Engineer: The target is the archaeal UPF0235 protein DRN28_04125: MGRVEVVVKPSGKRSAVTGYDPWRGAFRVEVRAPPVKGRANSEVEEILAELLLVRRASVRVVGGATSRHKVVEVEGLSDEEISSRLKRACGEY
The starting antibody Fv, numbered sequentially along its heavy (HC) and light (LC) chains, is: VH: DVKLQESGGGLVQPGGSLKLSCAASGFTVSDYNMSWVRQTPEKRLEWVAYITRILNETYYPDTVKGRFTISRDNAKNTLYLQMNSLKEDTAMYYCARLPSVLHGQPVSEVWGAGTTVTVSS VL: DIQMTQSPSSLSASLGGKVTITCKASQDIDDSLAWYQHKPGKGPRLLIHYADDLDPGIPSRFSGSGSGRDYSFSISNLEPEDIATYYCLQYRKGVTFGGGTKLEIK

Analyst: All structures and outcomes here are computed, not measured.

Engineer: What does HC G104->P / LC D31->K do?

Analyst: Predicted affinity falls. K31 brings positive charge near target R68, which D31 only grazed. P104 has no stable target contact, and HC S100 loses its hydrogen bond to target E5. Repulsion and a stiffer loop are both plausible causes.

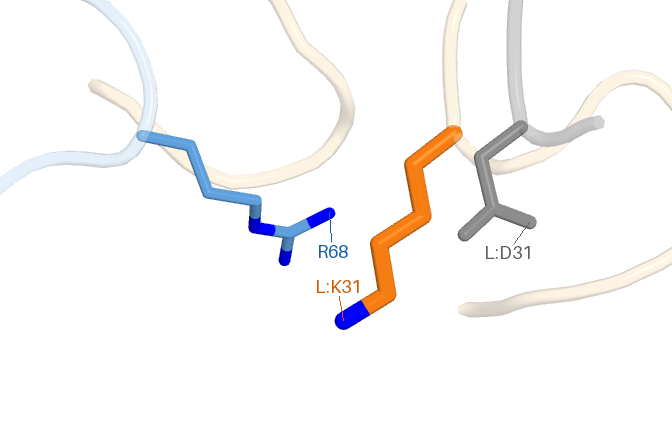
LC D31->K near target R68, with the old side chain gray, the new one orange and target residues blue. Each close-up shows one of several predicted models, with close polar atoms joined by dashes; some don't hold up in repeat predictions, and the text doesn't count them.

Engineer: What about HC N33->Y / S35->L / L98->V / L102->I?

Analyst: Computed binding goes down. Y33 trades a hydrogen bond to the target P22 backbone for one to target Y20, and V98 shifts from target W23 to R24. L35 and I102 keep their predecessors' contacts. No single swap can be blamed.

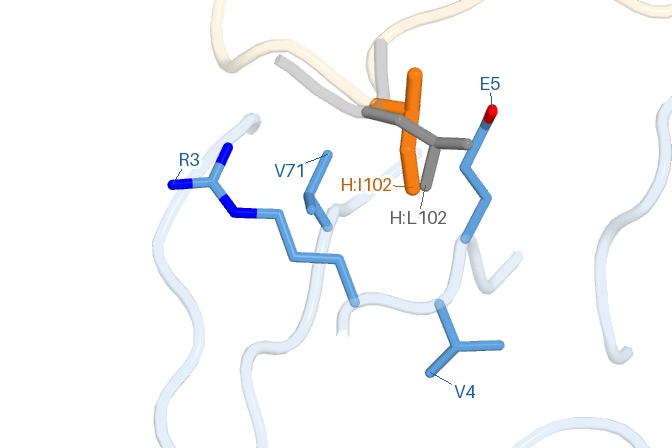
HC L102->I beside target R3, V4, E5 and V71.

Engineer: And HC N33->V alone?

Analyst: The predicted effect is positive, making this the reference. The hydrogen bond to target P22 disappears, and valine only brushes the target's P22 to G25 loop. A small nonpolar side chain may fit better here, though the contacts don't clearly explain the gain.

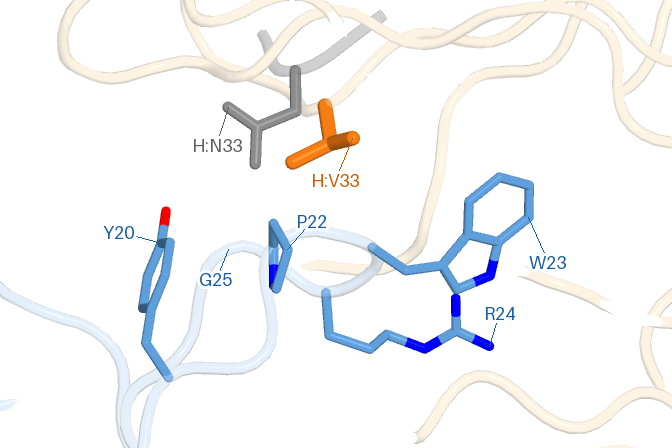
HC N33->V by target P22, W23, R24 and G25.

Engineer: How does HC I54->V / L55->F fare?

Analyst: Predicted binding is improved, and both swaps carry forward. V54 gives up target D79 and S83 but keeps E80. Where L55 reached only E80, F55 also lies against target S83, S84 and K87. The broad ring probably covers this helix better, although neither swap is isolated.

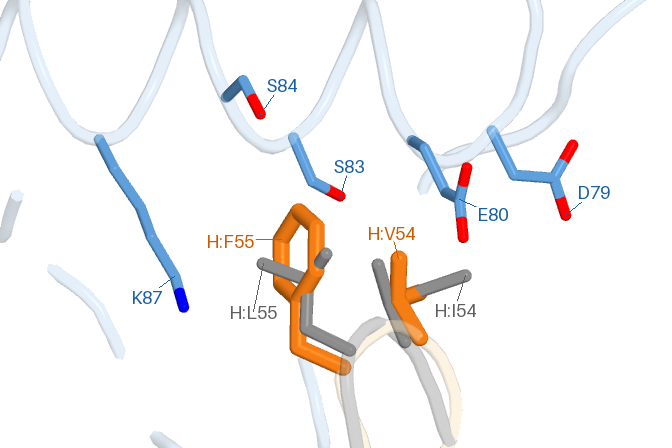
HC I54->V / L55->F against target D79, E80, S83, S84 and K87.

Engineer: What happens with HC S35->A / V101->T / P106->M / LC D53->E?

Analyst: Predicted affinity rises, so all four enter the reference. T101 keeps valine's backbone bond to target E5 and adds another hydrogen bond there. M106 rests on target H69, where proline had no stable contact, and A35 stays against target W23.

The longer E53 turns glancing contacts into hydrogen bonds with target S67 and the R68 backbone, plus a salt bridge to R68. HC G104 also gains a backbone bond with target G64. The credit belongs to the group.

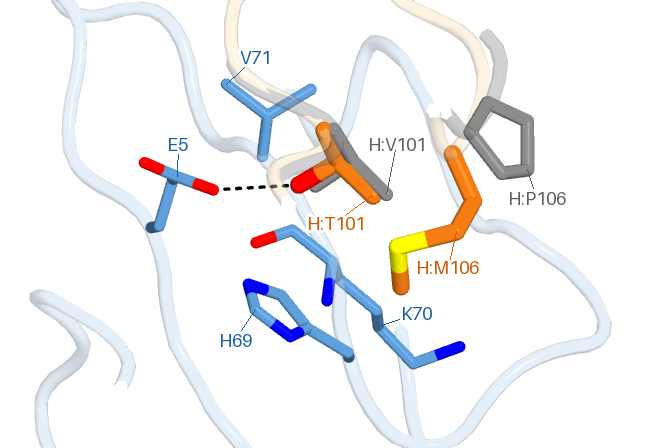
HC V101->T / P106->M near target E5, H69, K70 and V71.

Engineer: What does the trial with LC L89->R / Y91->F show?

Analyst: Computed binding goes down sharply. Both positions still touch target W23, but R89 puts positive charge near target R24, and F91 lacks tyrosine's hydroxyl. Charge in this largely nonpolar pocket is a likely cost.

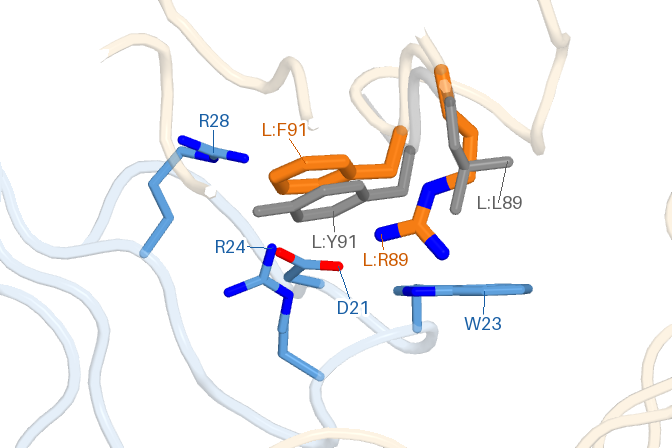
LC L89->R / Y91->F around target W23 and R24.

Engineer: And HC Y59->R / LC Y50->D?

Analyst: The predicted effect is strongly negative. LC Y50 lay against target V7, R24, R68 and H69 and hydrogen-bonded to H69; aspartate makes only a backbone bond to R68. HC R59 scarcely reaches target P22, on which tyrosine rested. Losing two aromatic surfaces probably explains it.

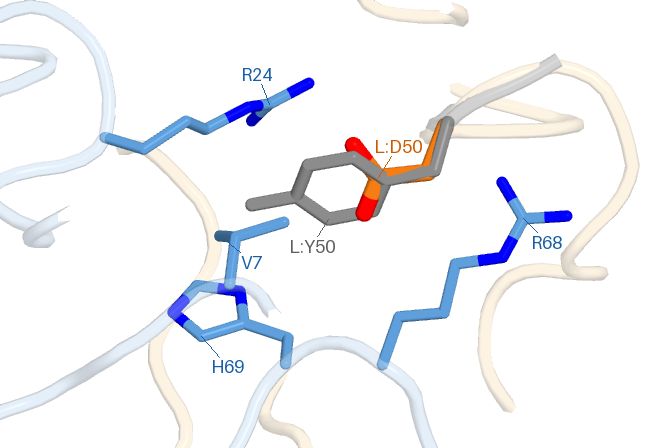
LC Y50->D among target V7, R24, R68 and H69.

Engineer: What comes of HC Y50->V / R53->K?

Analyst: Predicted binding is reduced. V50 keeps target W23 but loses P22, while K53 forms a salt bridge with target E5 instead of D79. HC G104 also loses its backbone bond. Either swap could be responsible.

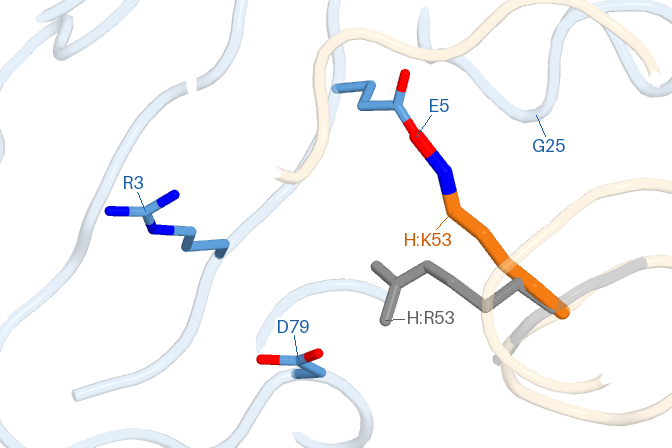
HC R53->K with target E5 and D79.

Engineer: How about HC T101->R?

Analyst: Predicted affinity falls. Arginine adds hydrogen bonds to target S67 and the H69 backbone, but loses threonine's extra bond to target E5. The HC G104 bond to target G64 and the LC Y50 bond to H69 also go. The long side chain seems to gain contacts at its neighbors' expense.

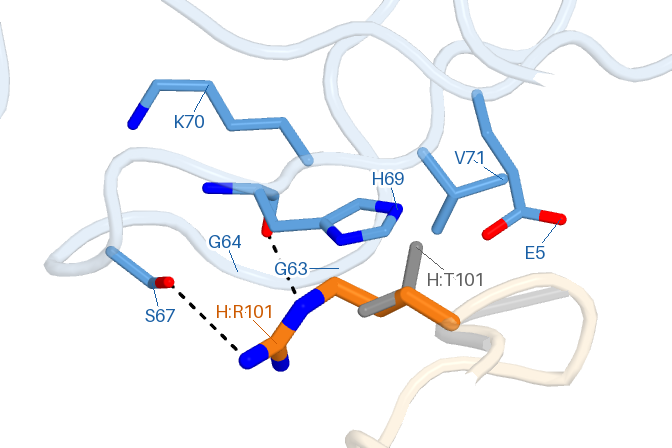
HC T101->R among target E5, G64, S67 and H69.

Engineer: And HC Y50->H?

Analyst: Predicted binding is essentially unchanged, so the reference keeps tyrosine. Histidine preserves contact with target P22 and W23 and adds a hydrogen bond to the P22 backbone. Either ring appears to serve, and the extra bond brings no clear benefit.

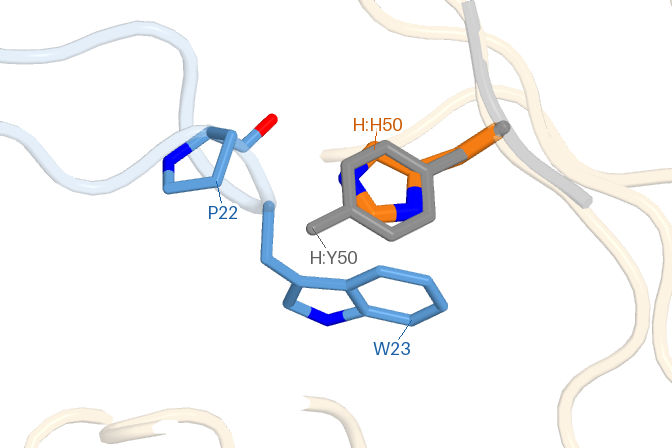
HC Y50->H against target P22 and W23.

Engineer: What does LC V95->Y do?

Analyst: Computed binding goes down steeply. Tyrosine still touches target W23 and adds a hydrogen bond to its backbone, but LC H49 and R92 lose their bonds to target R24 and R28, respectively. The larger ring may crowd the pocket and shift the target loop.

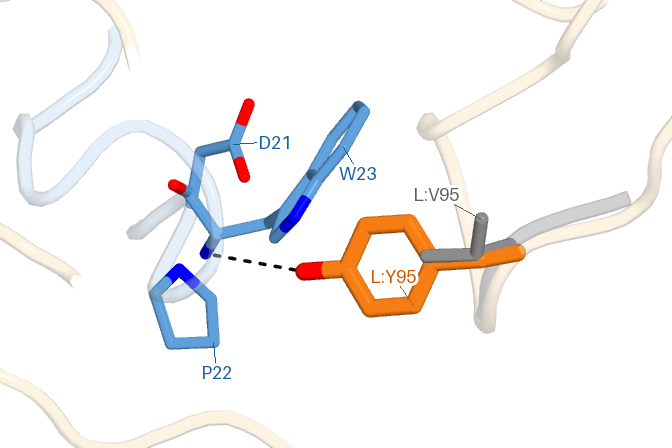
LC V95->Y beside target D21, P22 and W23.

Engineer: What about HC R53->P / P99->F?

Analyst: The predicted effect is negative. P53 forfeits the salt bridge to target D79. F99 keeps target R24 and adds H69, yet HC L102 and G104 lose their backbone bonds to target R3 and G64. Moving prolines may reshape both loops.

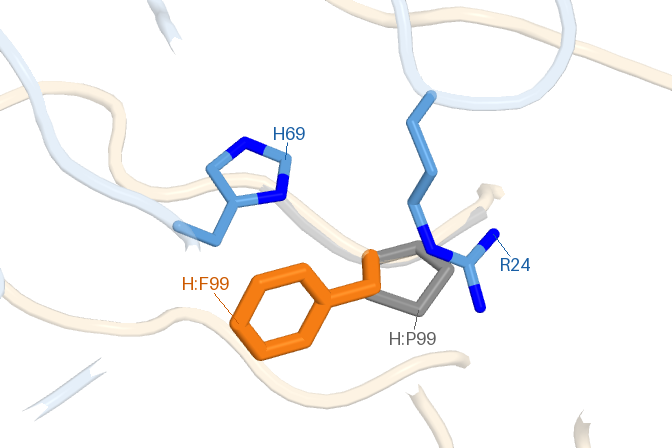
HC P99->F near target R24 and H69.

Engineer: How does HC L98->V / LC Y91->K turn out?

Analyst: Predicted affinity falls a long way. Both positions still touch target W23, but K91 replaces a ring with positive charge beside target R24. LC L89 loses W23 and LC H49 loses its R24 bond. As with LC R89, repulsion is plausible, though V98 may contribute.

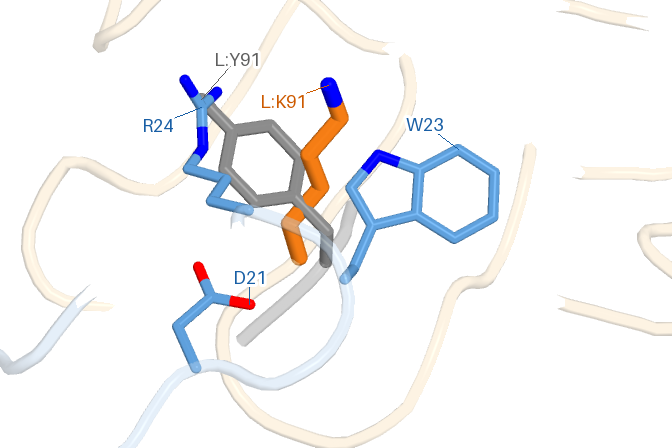
LC Y91->K beside target D21, W23 and R24.

Engineer: And HC V33->I / T101->Y / H103->R / G104->M?

Analyst: Predicted binding is reduced. I33 now touches target R24, while R103, like histidine, only skims target R3. Y101 loses the extra bond to target E5 and contact with V71. M104 trades the backbone bond with target G64 for packing on R3 and V62. The lost hydrogen bonds may outweigh the new packing.

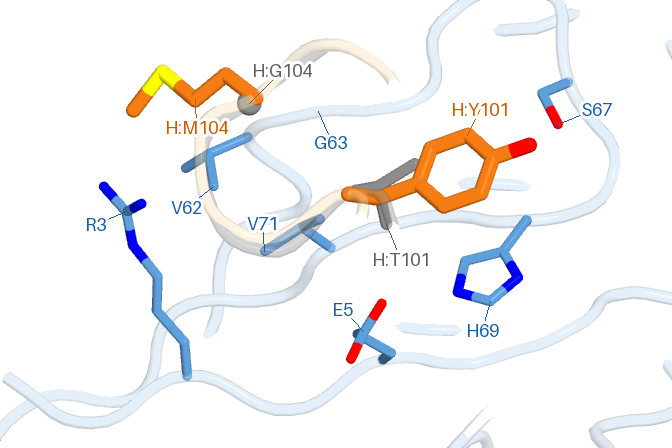
HC T101->Y / G104->M near target R3, E5, V62 and H69.

Engineer: What follows from HC P99->A / S100->E?

Analyst: Computed binding goes down heavily, and the complex is too uncertain to describe new contacts. P99 rested on target R24 and S100 hydrogen-bonded to target E5. Glutamate might repel E5 and alanine might loosen the loop, but that is conjecture.

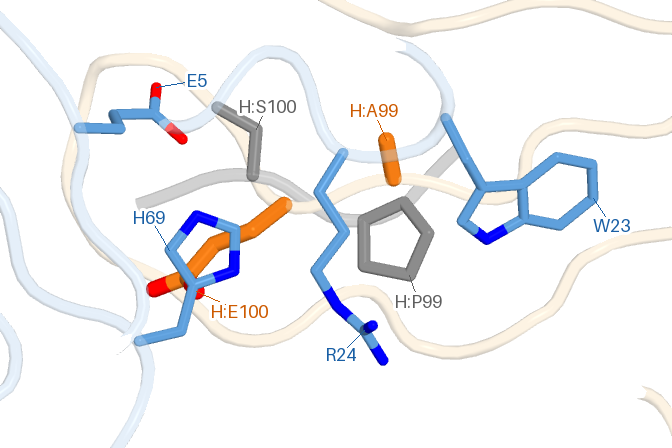
HC P99->A / S100->E with target E5 and R24.

Engineer: And LC D31->H?

Analyst: The predicted effect is about neutral, and aspartate stays. In the reference, D31 forms a salt bridge with target R68, which histidine only grazes. That bridge seems dispensable, perhaps because LC D52 and E53 also pair with R68.

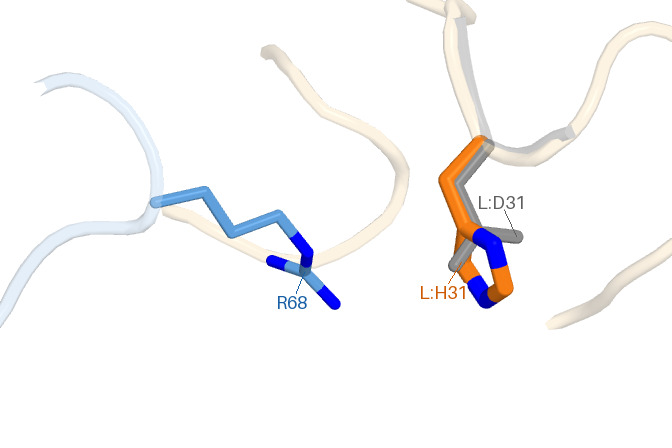
LC D31->H near target R68.

Engineer: Which design is best overall?

Analyst: The one carrying HC N33->V / S35->A / I54->V / L55->F / V101->T / P106->M / LC D53->E. Its modelled interface is confident, and its predicted binding is far better than at the start: VH: DVKLQESGGGLVQPGGSLKLSCAASGFTVSDYVMAWVRQTPEKRLEWVAYITRVFNETYYPDTVKGRFTISRDNAKNTLYLQMNSLKEDTAMYYCARLPSTLHGQMVSEVWGAGTTVTVSS VL: DIQMTQSPSSLSASLGGKVTITCKASQDIDDSLAWYQHKPGKGPRLLIHYADELDPGIPSRFSGSGSGRDYSFSISNLEPEDIATYYCLQYRKGVTFGGGTKLEIK

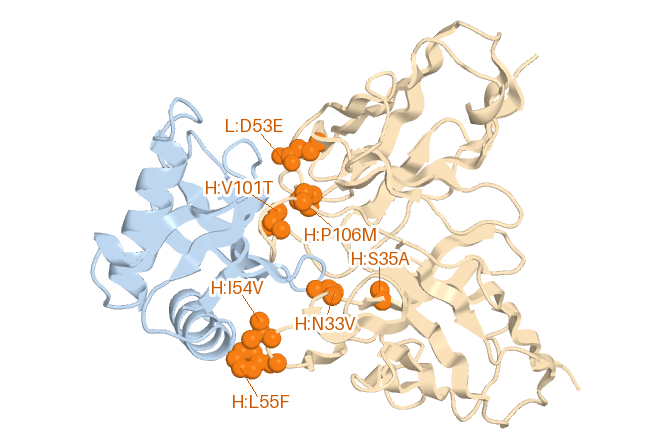
The final complex, with the target pale blue, the binder pale orange and side chains differing from the start as orange spheres.

Engineer: What does this target want from a binder?

Analyst: The predictions favor an uncharged pocket around target W23, lined by HC A35, W47 and L98 and LC L89, Y91 and V95, with a compact valine nearby at HC 33. They favor aromatic rings: HC Y59 and either tyrosine or histidine at HC 50 on target P22, HC F55 on the helix, and LC Y50 among target V7, R24, R68 and H69.

The polar contacts to keep are HC S100 and T101 with target E5, the HC L102 and G104 backbones with target R3 and G64, HC R53 with target D79, and acidic LC residues around target R68.

They disfavor positive charge near target R24 or R68, bulk at LC 95 or HC 101, and probably an acid facing target E5. Many of these preferences rest on combined swaps and remain tentative, and an added contact is no assurance of better predicted binding.